# Redesigning a minibinder for a GH32 C-terminal domain-containing protein

The target is a GH32 C-terminal domain-containing protein from Micrococcales.

Target sequence: MDSGTRLVAHDGYADILTAVDTPVSFRLQANFEIEEGTREVGVLLRASEDGDEGYALRLEPQRSRLVLDRWPRRVAGTEQWHVAGDVPFAVELERPCPIGPGAHELDIIVDRDLCVATLDDATVLSTRLYDRLTGRAGAFVGEGAATISQFTIASRDHEKTVVSVDENRAFTPSV

Starting binder: GVYLKEGYSEEFKKRVEELIKEAFEELKKSGERKQIFIYEIGDYDVAIIVFKDNVIAVPHRKR

Structure prediction before any mutation:
């Protein structure tokens, strides 16, 4: 299905999650059509079944940045922020980038504790995800609307390419 | 650009540079706009993100 799913959150968040956990290593690709005025949109990685814990990779158009941080986050009108709101997350990384309304492409590789993401084939974010090795993937919007399409997750059954510095030694003949 | 900073051995830098060359060749053959490679090199996982006219390499020490 490539026509897309429109997520709308008038306040707080709206999300969708995969029905099962993602593999330990996977590639996630998604296209977003971001509506004017949207505060944030993005994906959840290794999230709990209810979406209340995990990692969020989010596009923040009004702040012109791409952010990865640990979720849980404060949920409007709940006591959740007492559990998470004052605790610094172990992984928080941001990259400045212009993010206008309209079309954006997100491409993410998660390989065990390594996360490598690109936005629009330009902005790169690469970091480790220390706390969670399992969970679901999803998409979300915060205060606004976006259409998510071509949301795909492919297992990376192929092992990493192992390159040893010693295995790469070239021998130089004395002659 | 390439983001190899100080503190890496010359052998490590050379290997990453070789992998960058291979990544550009693979991108050219594939015809894709971008490819992402992850290599295990010594004590590091190295992410190489190659675009048509740009490359970014990010080493991450293993835990």
């Amino acid at each position: 299905m490539d026509s897309g799913t429109r997520l709308v959150a008038h306040d707080g968040y709206a999300d969708i999650l995969t029905a099962v956990d993602t593999p330990v290593s996977f590639r996630l690709q998604a296209n977003f059509e971001i509506e004017e005025g949207t505060r944030e949109v993005g994906v959840l990685l290794r999230a709990s079944e209810d979406g209340d814990e995990g990692y969020a990779l989010r596009l923040e158009p009004q702040r012109s940045r791409l952010v990865l941080d640990r979720w849980p986050r404060r949920v409007a009108g709940t006591e959740q922020w007492h559990v998470a709101g004052d605790v610094p997350f172990a992984v928080e990384l941001e990259r400045p980038c212009p993010i206008g309304p309209g079309a954006h492409e997100l491409d993410i590789i998660v390989d065990r504790d390594l996360c490598v993401a690109t936005l629009d084939d330009a902005t790169v974010l690469s970091t480790r995800l220390y706390d969670r090795l399992t969970g679901r993937a999803g998409a979300f919007v915060g205060e606004g609307a976006a259409t998510i399409s071509q949301f795909t997750i492919a297992s990376r059954d192929h092992e990493k390419t192992v390159v040893s510095v010693d295995e790469n030694r070239a021998f130089t003949p004395s002659v | 650009g390439v983001y190899l900073k100080e503190g890496y051995s010359e052998e490590f830098k050379k290997r990453v540079e070789e992998l960058i060359k291979e990544a550009f060749e693979e991108l050219k053959k594939s015809g894709e706009r971008k490819q992402i490679f992850i290599y295990e090199i010594g004590d590091y996982d190295v992410a190489i993100i190659v675009f048509k006219d740009n490359v970014i390499a990010v080493p991450h020490r293993k835990r």

Every structure and every statement about binding here comes from computational prediction, with nothing measured.

1. The first candidate swaps E11Y, I38T and I49S into the binder and is predicted to be damaging. Helix residue Y11 hydrogen-bonds to the backbone of target D166, and strand residue T38 to target D111. However, I49 rested against target V116 and V124, which serine hardly reaches, and binder K34 loses its links to target T118 and its salt bridge to D107. The new polar contacts apparently cannot repay these losses. The starting design remains the incumbent, the best so far.

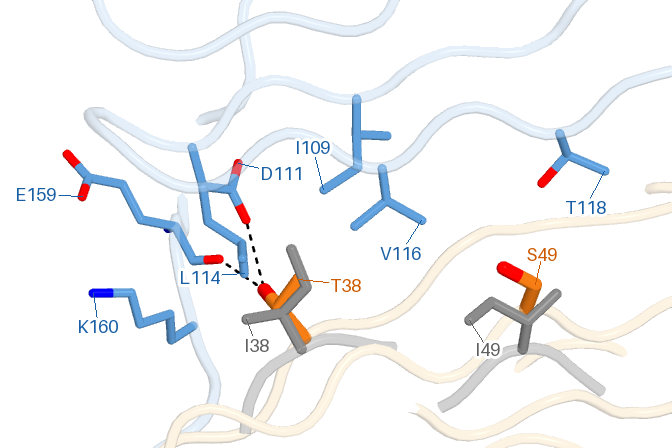
I38T and I49S near target D111, L114, V116 and T118, with old side chains gray, new ones orange and target residues blue. Throughout, dashed lines are the polar contacts of just the one model drawn; some don't hold up in repeat predictions, and the text doesn't count them.

2. Two loop swaps, K34M and R63S, are predicted to be damaging. Methionine lies against target D107, T118 and D121 as lysine did, but without a charged tip it forfeits the salt bridges to both aspartates and the hydrogen bond to T118. S63 gives up the contact with target Y130, and the pose moves. Either swap could be responsible, and neither is kept.

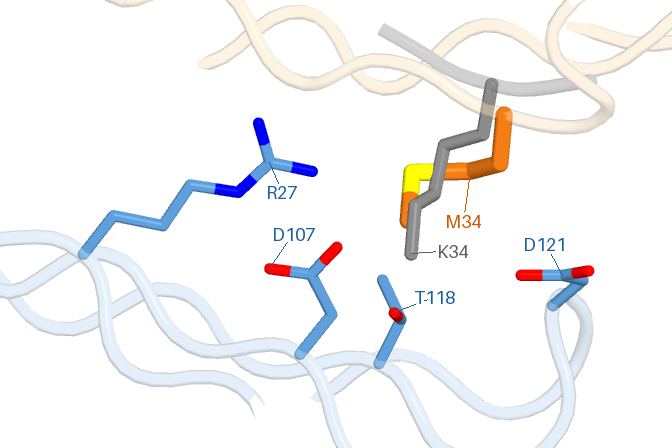
K34M with target R27, D107, T118 and D121.

3. Q35L and I41V, both in the binder's first strand, are predicted to be tolerated, with no real change. Position 35 has no lasting target contact either way. The shorter V41 lets go of target V163, and binder D45 loses its salt bridge to target K160 as the pose adjusts. These contacts seem dispensable, but with nothing gained the incumbent stays.

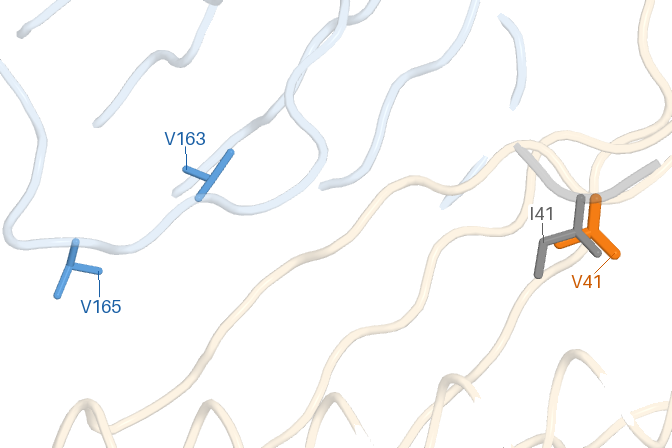
I41V beside target V163 and V165.

4. For E11D, R15V and A47Q, the predicted effect is severely damaging. No reliable pose emerges, so only the old contacts offer clues. On the binder's helix, E11 touched target V165, and R15 touched V163 and N168. In its second strand, A47 sat against target V116, where a longer, polar glutamine may not fit, though the helix swaps could also be at fault.

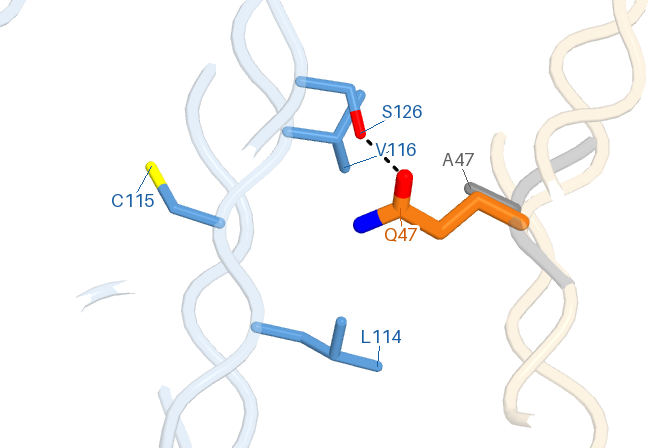
A47Q with target L114, C115, V116 and S126.

5. Pairing R15E with I36E is predicted to be damaging. E15 still touches target V163 but leaves N168. In the first strand, I36 covered the hydrophobic target residues I109 and V116, whereas glutamate holds only I109 and brings a negative charge close to D107. Binder K34 also loses target T118. Charge repulsion and poorer hydrophobic cover are plausible causes.

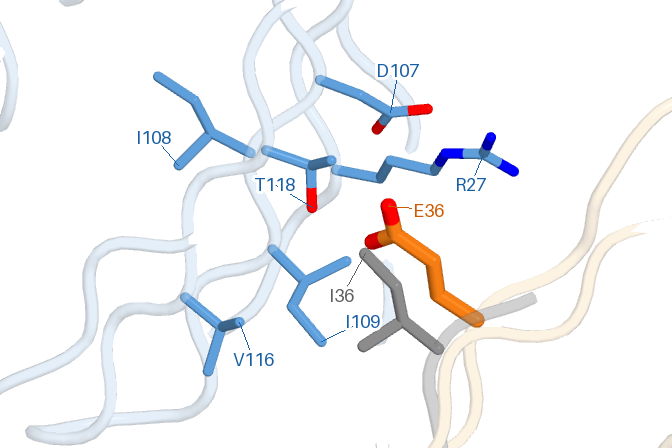
I36E among target D107, I109, V116 and T118.

6. The neighboring loop swaps R33G and K34R together are predicted to be damaging. Glycine erases the salt bridges from R33 to target E105 and D121. R34 reaches both of those acids as well as D107, but it lacks lysine's hydrogen bond to T118 and approaches the positive target R27. One arginine seems a poor substitute for the original pair.

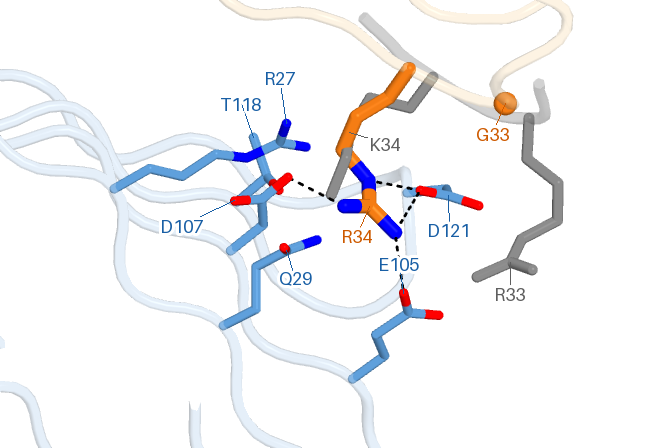
R33G and K34R facing target R27, E105, D107, T118 and D121.

7. A candidate with I38V and D45S is predicted to be damaging. V38 keeps the contact with target L114. In the second strand, serine removes a negative charge near target D113, but trades salt bridges to R128 and K160 for a hydrogen bond to R128. In the altered pose, binder E40 nears the like-charged target D111 and binder F51 leaves target V124. The lost charge pairing may outweigh the relief.

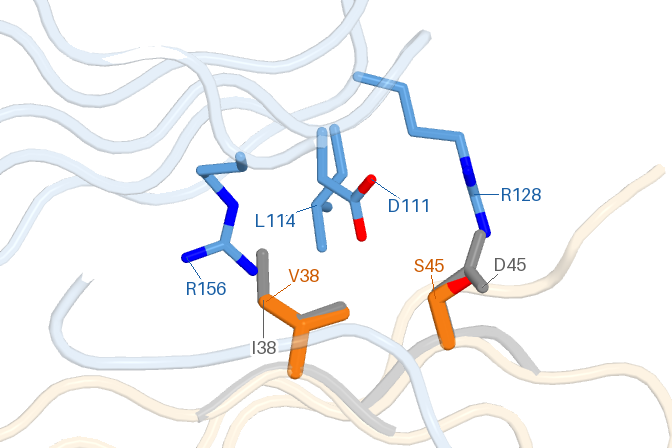
I38V and D45S near target D111, L114, R128 and R156, with the old binder laid onto the new pose.

8. I49F with H60I is predicted to be severely damaging, and the model cannot place the binder with confidence. I49 had fitted against target V116 and V124, where a phenyl ring may be too bulky. H60, in the third strand, lay against target L114, S126 and T127 and hydrogen-bonded to S126, which an isoleucine side chain cannot do. Their separate effects are unknown.

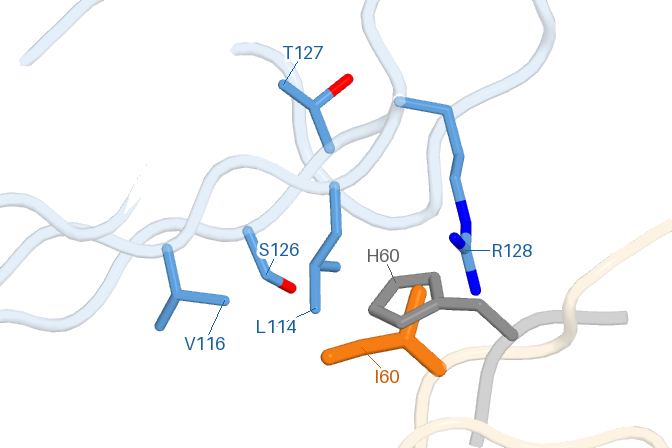
H60I with target L114, V116, S126, T127 and R128.

9. Trimming two strand residues, I49V and I56V, is predicted to be advantageous. Both valines still meet target V124, although position 49 no longer reaches V116, and binder D45 now rests against target K160. The contacts do not clearly explain the gain. Valine suits strands and stays hydrophobic, so perhaps it simply sits more comfortably here. This candidate becomes the incumbent.

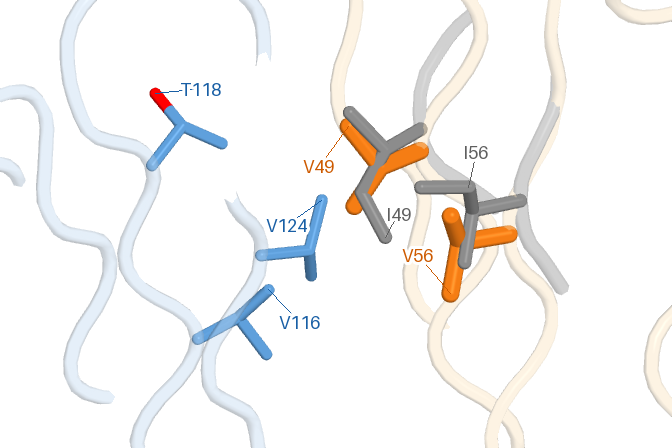
I49V and I56V opposite target V116, T118 and V124.

10. The combination of E40D, N54R and R61P is predicted to be advantageous. E40 paired its backbone with target T161 and V163, but in the shifted pose D40 only grazes F171, and binder R15, Y39 and I41 also release contacts with that stretch. Meanwhile R54 lies against target A122 and hydrogen-bonds to its backbone, where asparagine made no stable contact, and binder I38 gains target D111 and V116. P61 preserves the backbone bond to target R128. A better fit on the target's strands may matter more than holding its tail. All three swaps carry forward.

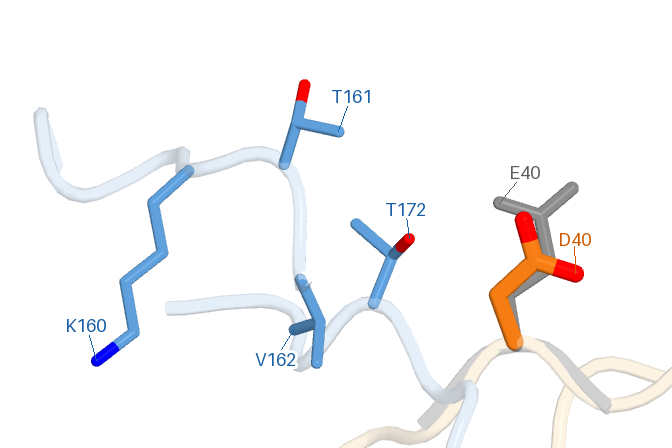
E40D near target K160, T161, V162 and T172.

11. The loop swaps K34M and K62Y are predicted to be severely damaging. Position 62 only brushes target R128 with either side chain. M34 again loses the salt bridges to target D107 and D121 and the hydrogen bond to T118, and the binder moves. The recurring loss suggests that this acidic patch needs lysine's charge, although K34M is never tested alone.

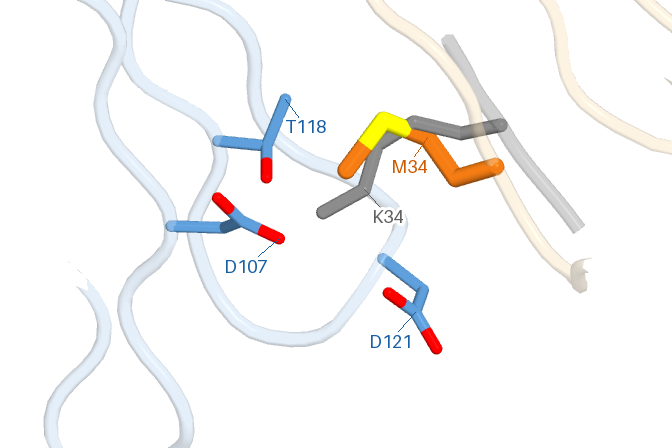
K34M against target D107, T118 and D121.

12. Together, R15L, F51Y and H60D are predicted to be damaging. Position 15 has no persistent target contact before or after. Y51 hydrogen-bonds to the backbone of target D121 but leaves A122 and V124. D60 keeps histidine's hydrogen bonds and adds a salt bridge to target R128, yet no longer lies against S126 and T127. As the pose changes, binder I36 and I38 lose target V116. Weaker packing probably costs more than the new bonds return.

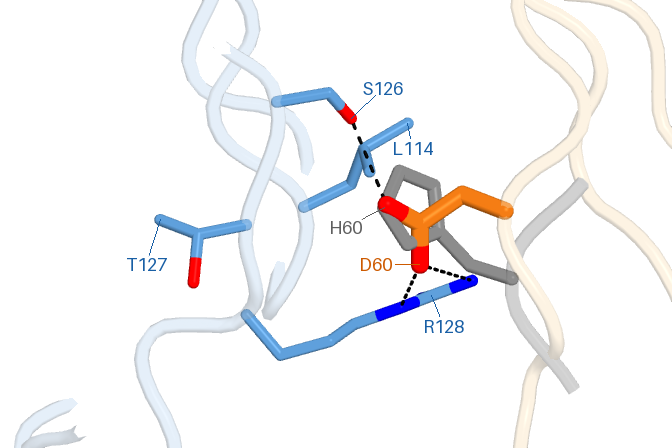
H60D beside target L114, S126, T127 and R128.

13. The prediction for D40S and I41R, adjacent in the first strand, is severely damaging. S40 makes only glancing contact with the target, much like aspartate. R41 reaches target D166 and E167, where isoleucine had no stable partner, but forms no salt bridge. The pose shifts and binder K34 loses its hydrogen bond to target T118, so the new contact may come at the expense of the main interface.

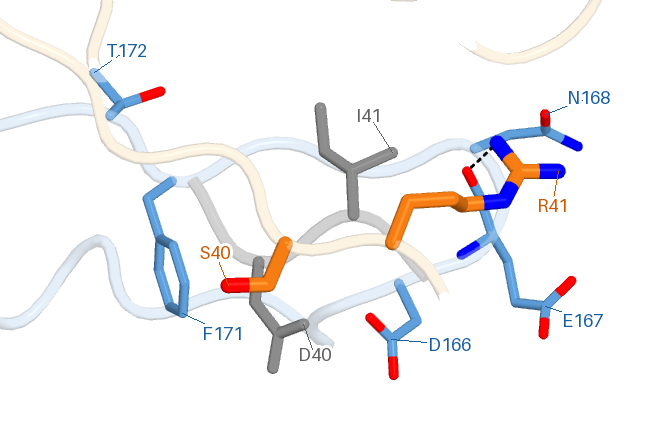
D40S and I41R near target D166, E167, N168 and F171.

14. Combining D40S, F51Y and V56L is predicted to be damaging. S40 remains marginal, and L56 touches target V124 as valine did. Y51 again keeps target D121 while losing A122 and V124, and binder R54 moves its hydrogen bond from the backbone of A122 to that of D121. Both candidates with F51Y show this retreat, hinting that the added hydroxyl displaces the ring.

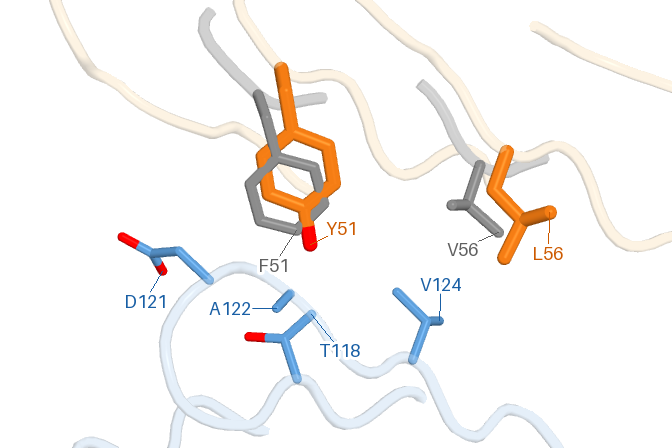
F51Y and V56L with target T118, D121, A122 and V124.

15. V2K and V58E are predicted to be advantageous. Position 2, near the binder's N-terminus, stays clear of the target. In the third strand, V58 merely rested on target S126, whereas glutamate hydrogen-bonds to its side chain and backbone and forms a salt bridge with target R95. Binder R63 also regains target Y130. Matching these polar partners is the likeliest source of the gain, and both swaps enter the incumbent.

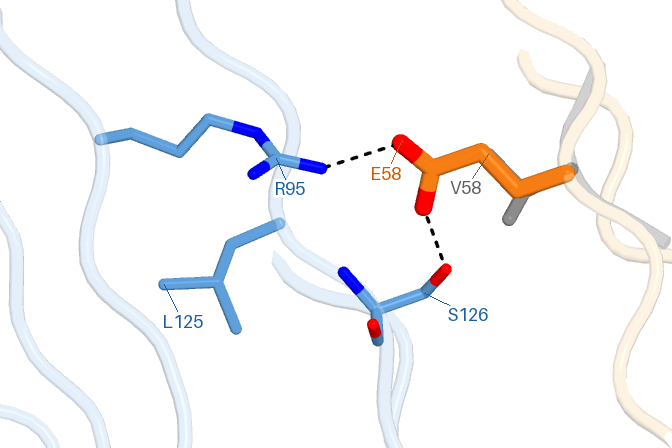
V58E with target R95, L125 and S126.

16. Swapping in E32D and I41R is predicted to be severely damaging. Neither the loop position nor the strand position holds a stable target contact, before or after. Still, the pose moves and binder K34 loses its hydrogen bond to target T118, as in the earlier candidate with I41R. That points to the arginine, though its direct contacts offer no explanation.

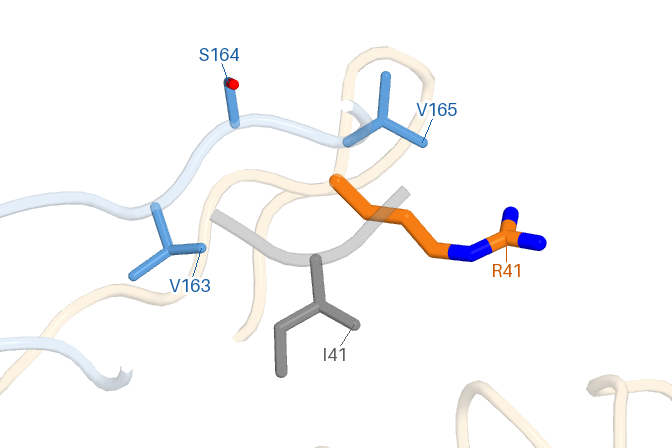
I41R near target V163, S164 and V165.

17. K5S with I41V is predicted to be tolerated, leaving the design about level with the incumbent. Loop position 5 stays off the target, and V41 only skims target V165 in a shifted pose. Valine again seems an acceptable hydrophobic stand-in for isoleucine here, but neither swap is adopted.

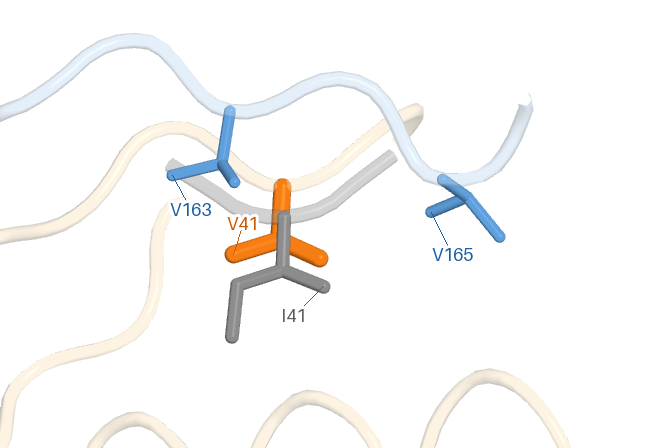
I41V alongside target V163 and V165.

The best design overall is candidate 15, which carries V2K, E40D, I49V, N54R, I56V, V58E and R61P. It is predicted to be far better than the start, with a confidently modelled interface.

Final binder: GKYLKEGYSEEFKKRVEELIKEAFEELKKSGERKQIFIYDIGDYDVAIVVFKDRVVAEPHPKR

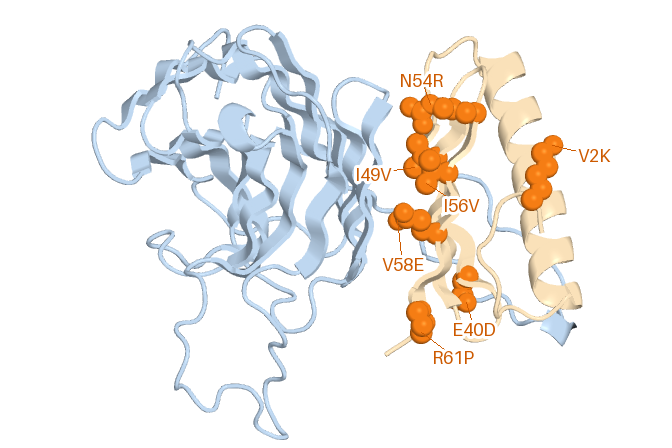
The final complex, with the target pale blue, the binder pale orange and side chains that differ from the start as orange spheres.

## What this target wants from a binder

The predictions favor a hydrophobic center laid across the target's strands. Binder I36, I38 and A47 cover target I109, L114 and V116, while V49, F51 and V56 gather on V124. That suggests nonpolar side chains at 36 and 38, a small one at 47, valines at 49 and 56, and phenylalanine at 51.

Around this center, they favor complementary charges and hydrogen bonds. Binder R33 and K34 meet the acidic target E105, D107 and D121, while binder D45 and E58 pair with target R128 and R95. Binder H60 both packs against and hydrogen-bonds to target S126, and R54, P61 and R63 bond to the target backbone at A122, R128 and Y130. The early grip on target T161 to V163 appears expendable.

Since every candidate combines swaps, the warnings for individual positions are inferences. The predictions argue against removing the binder's charges at 33, 34 or 45, placing an acid at 36, or putting polar or bulky residues at 47 and 49. They also discourage tyrosine at 51, replacing H60, and arginine at 41, where isoleucine or valine fares better.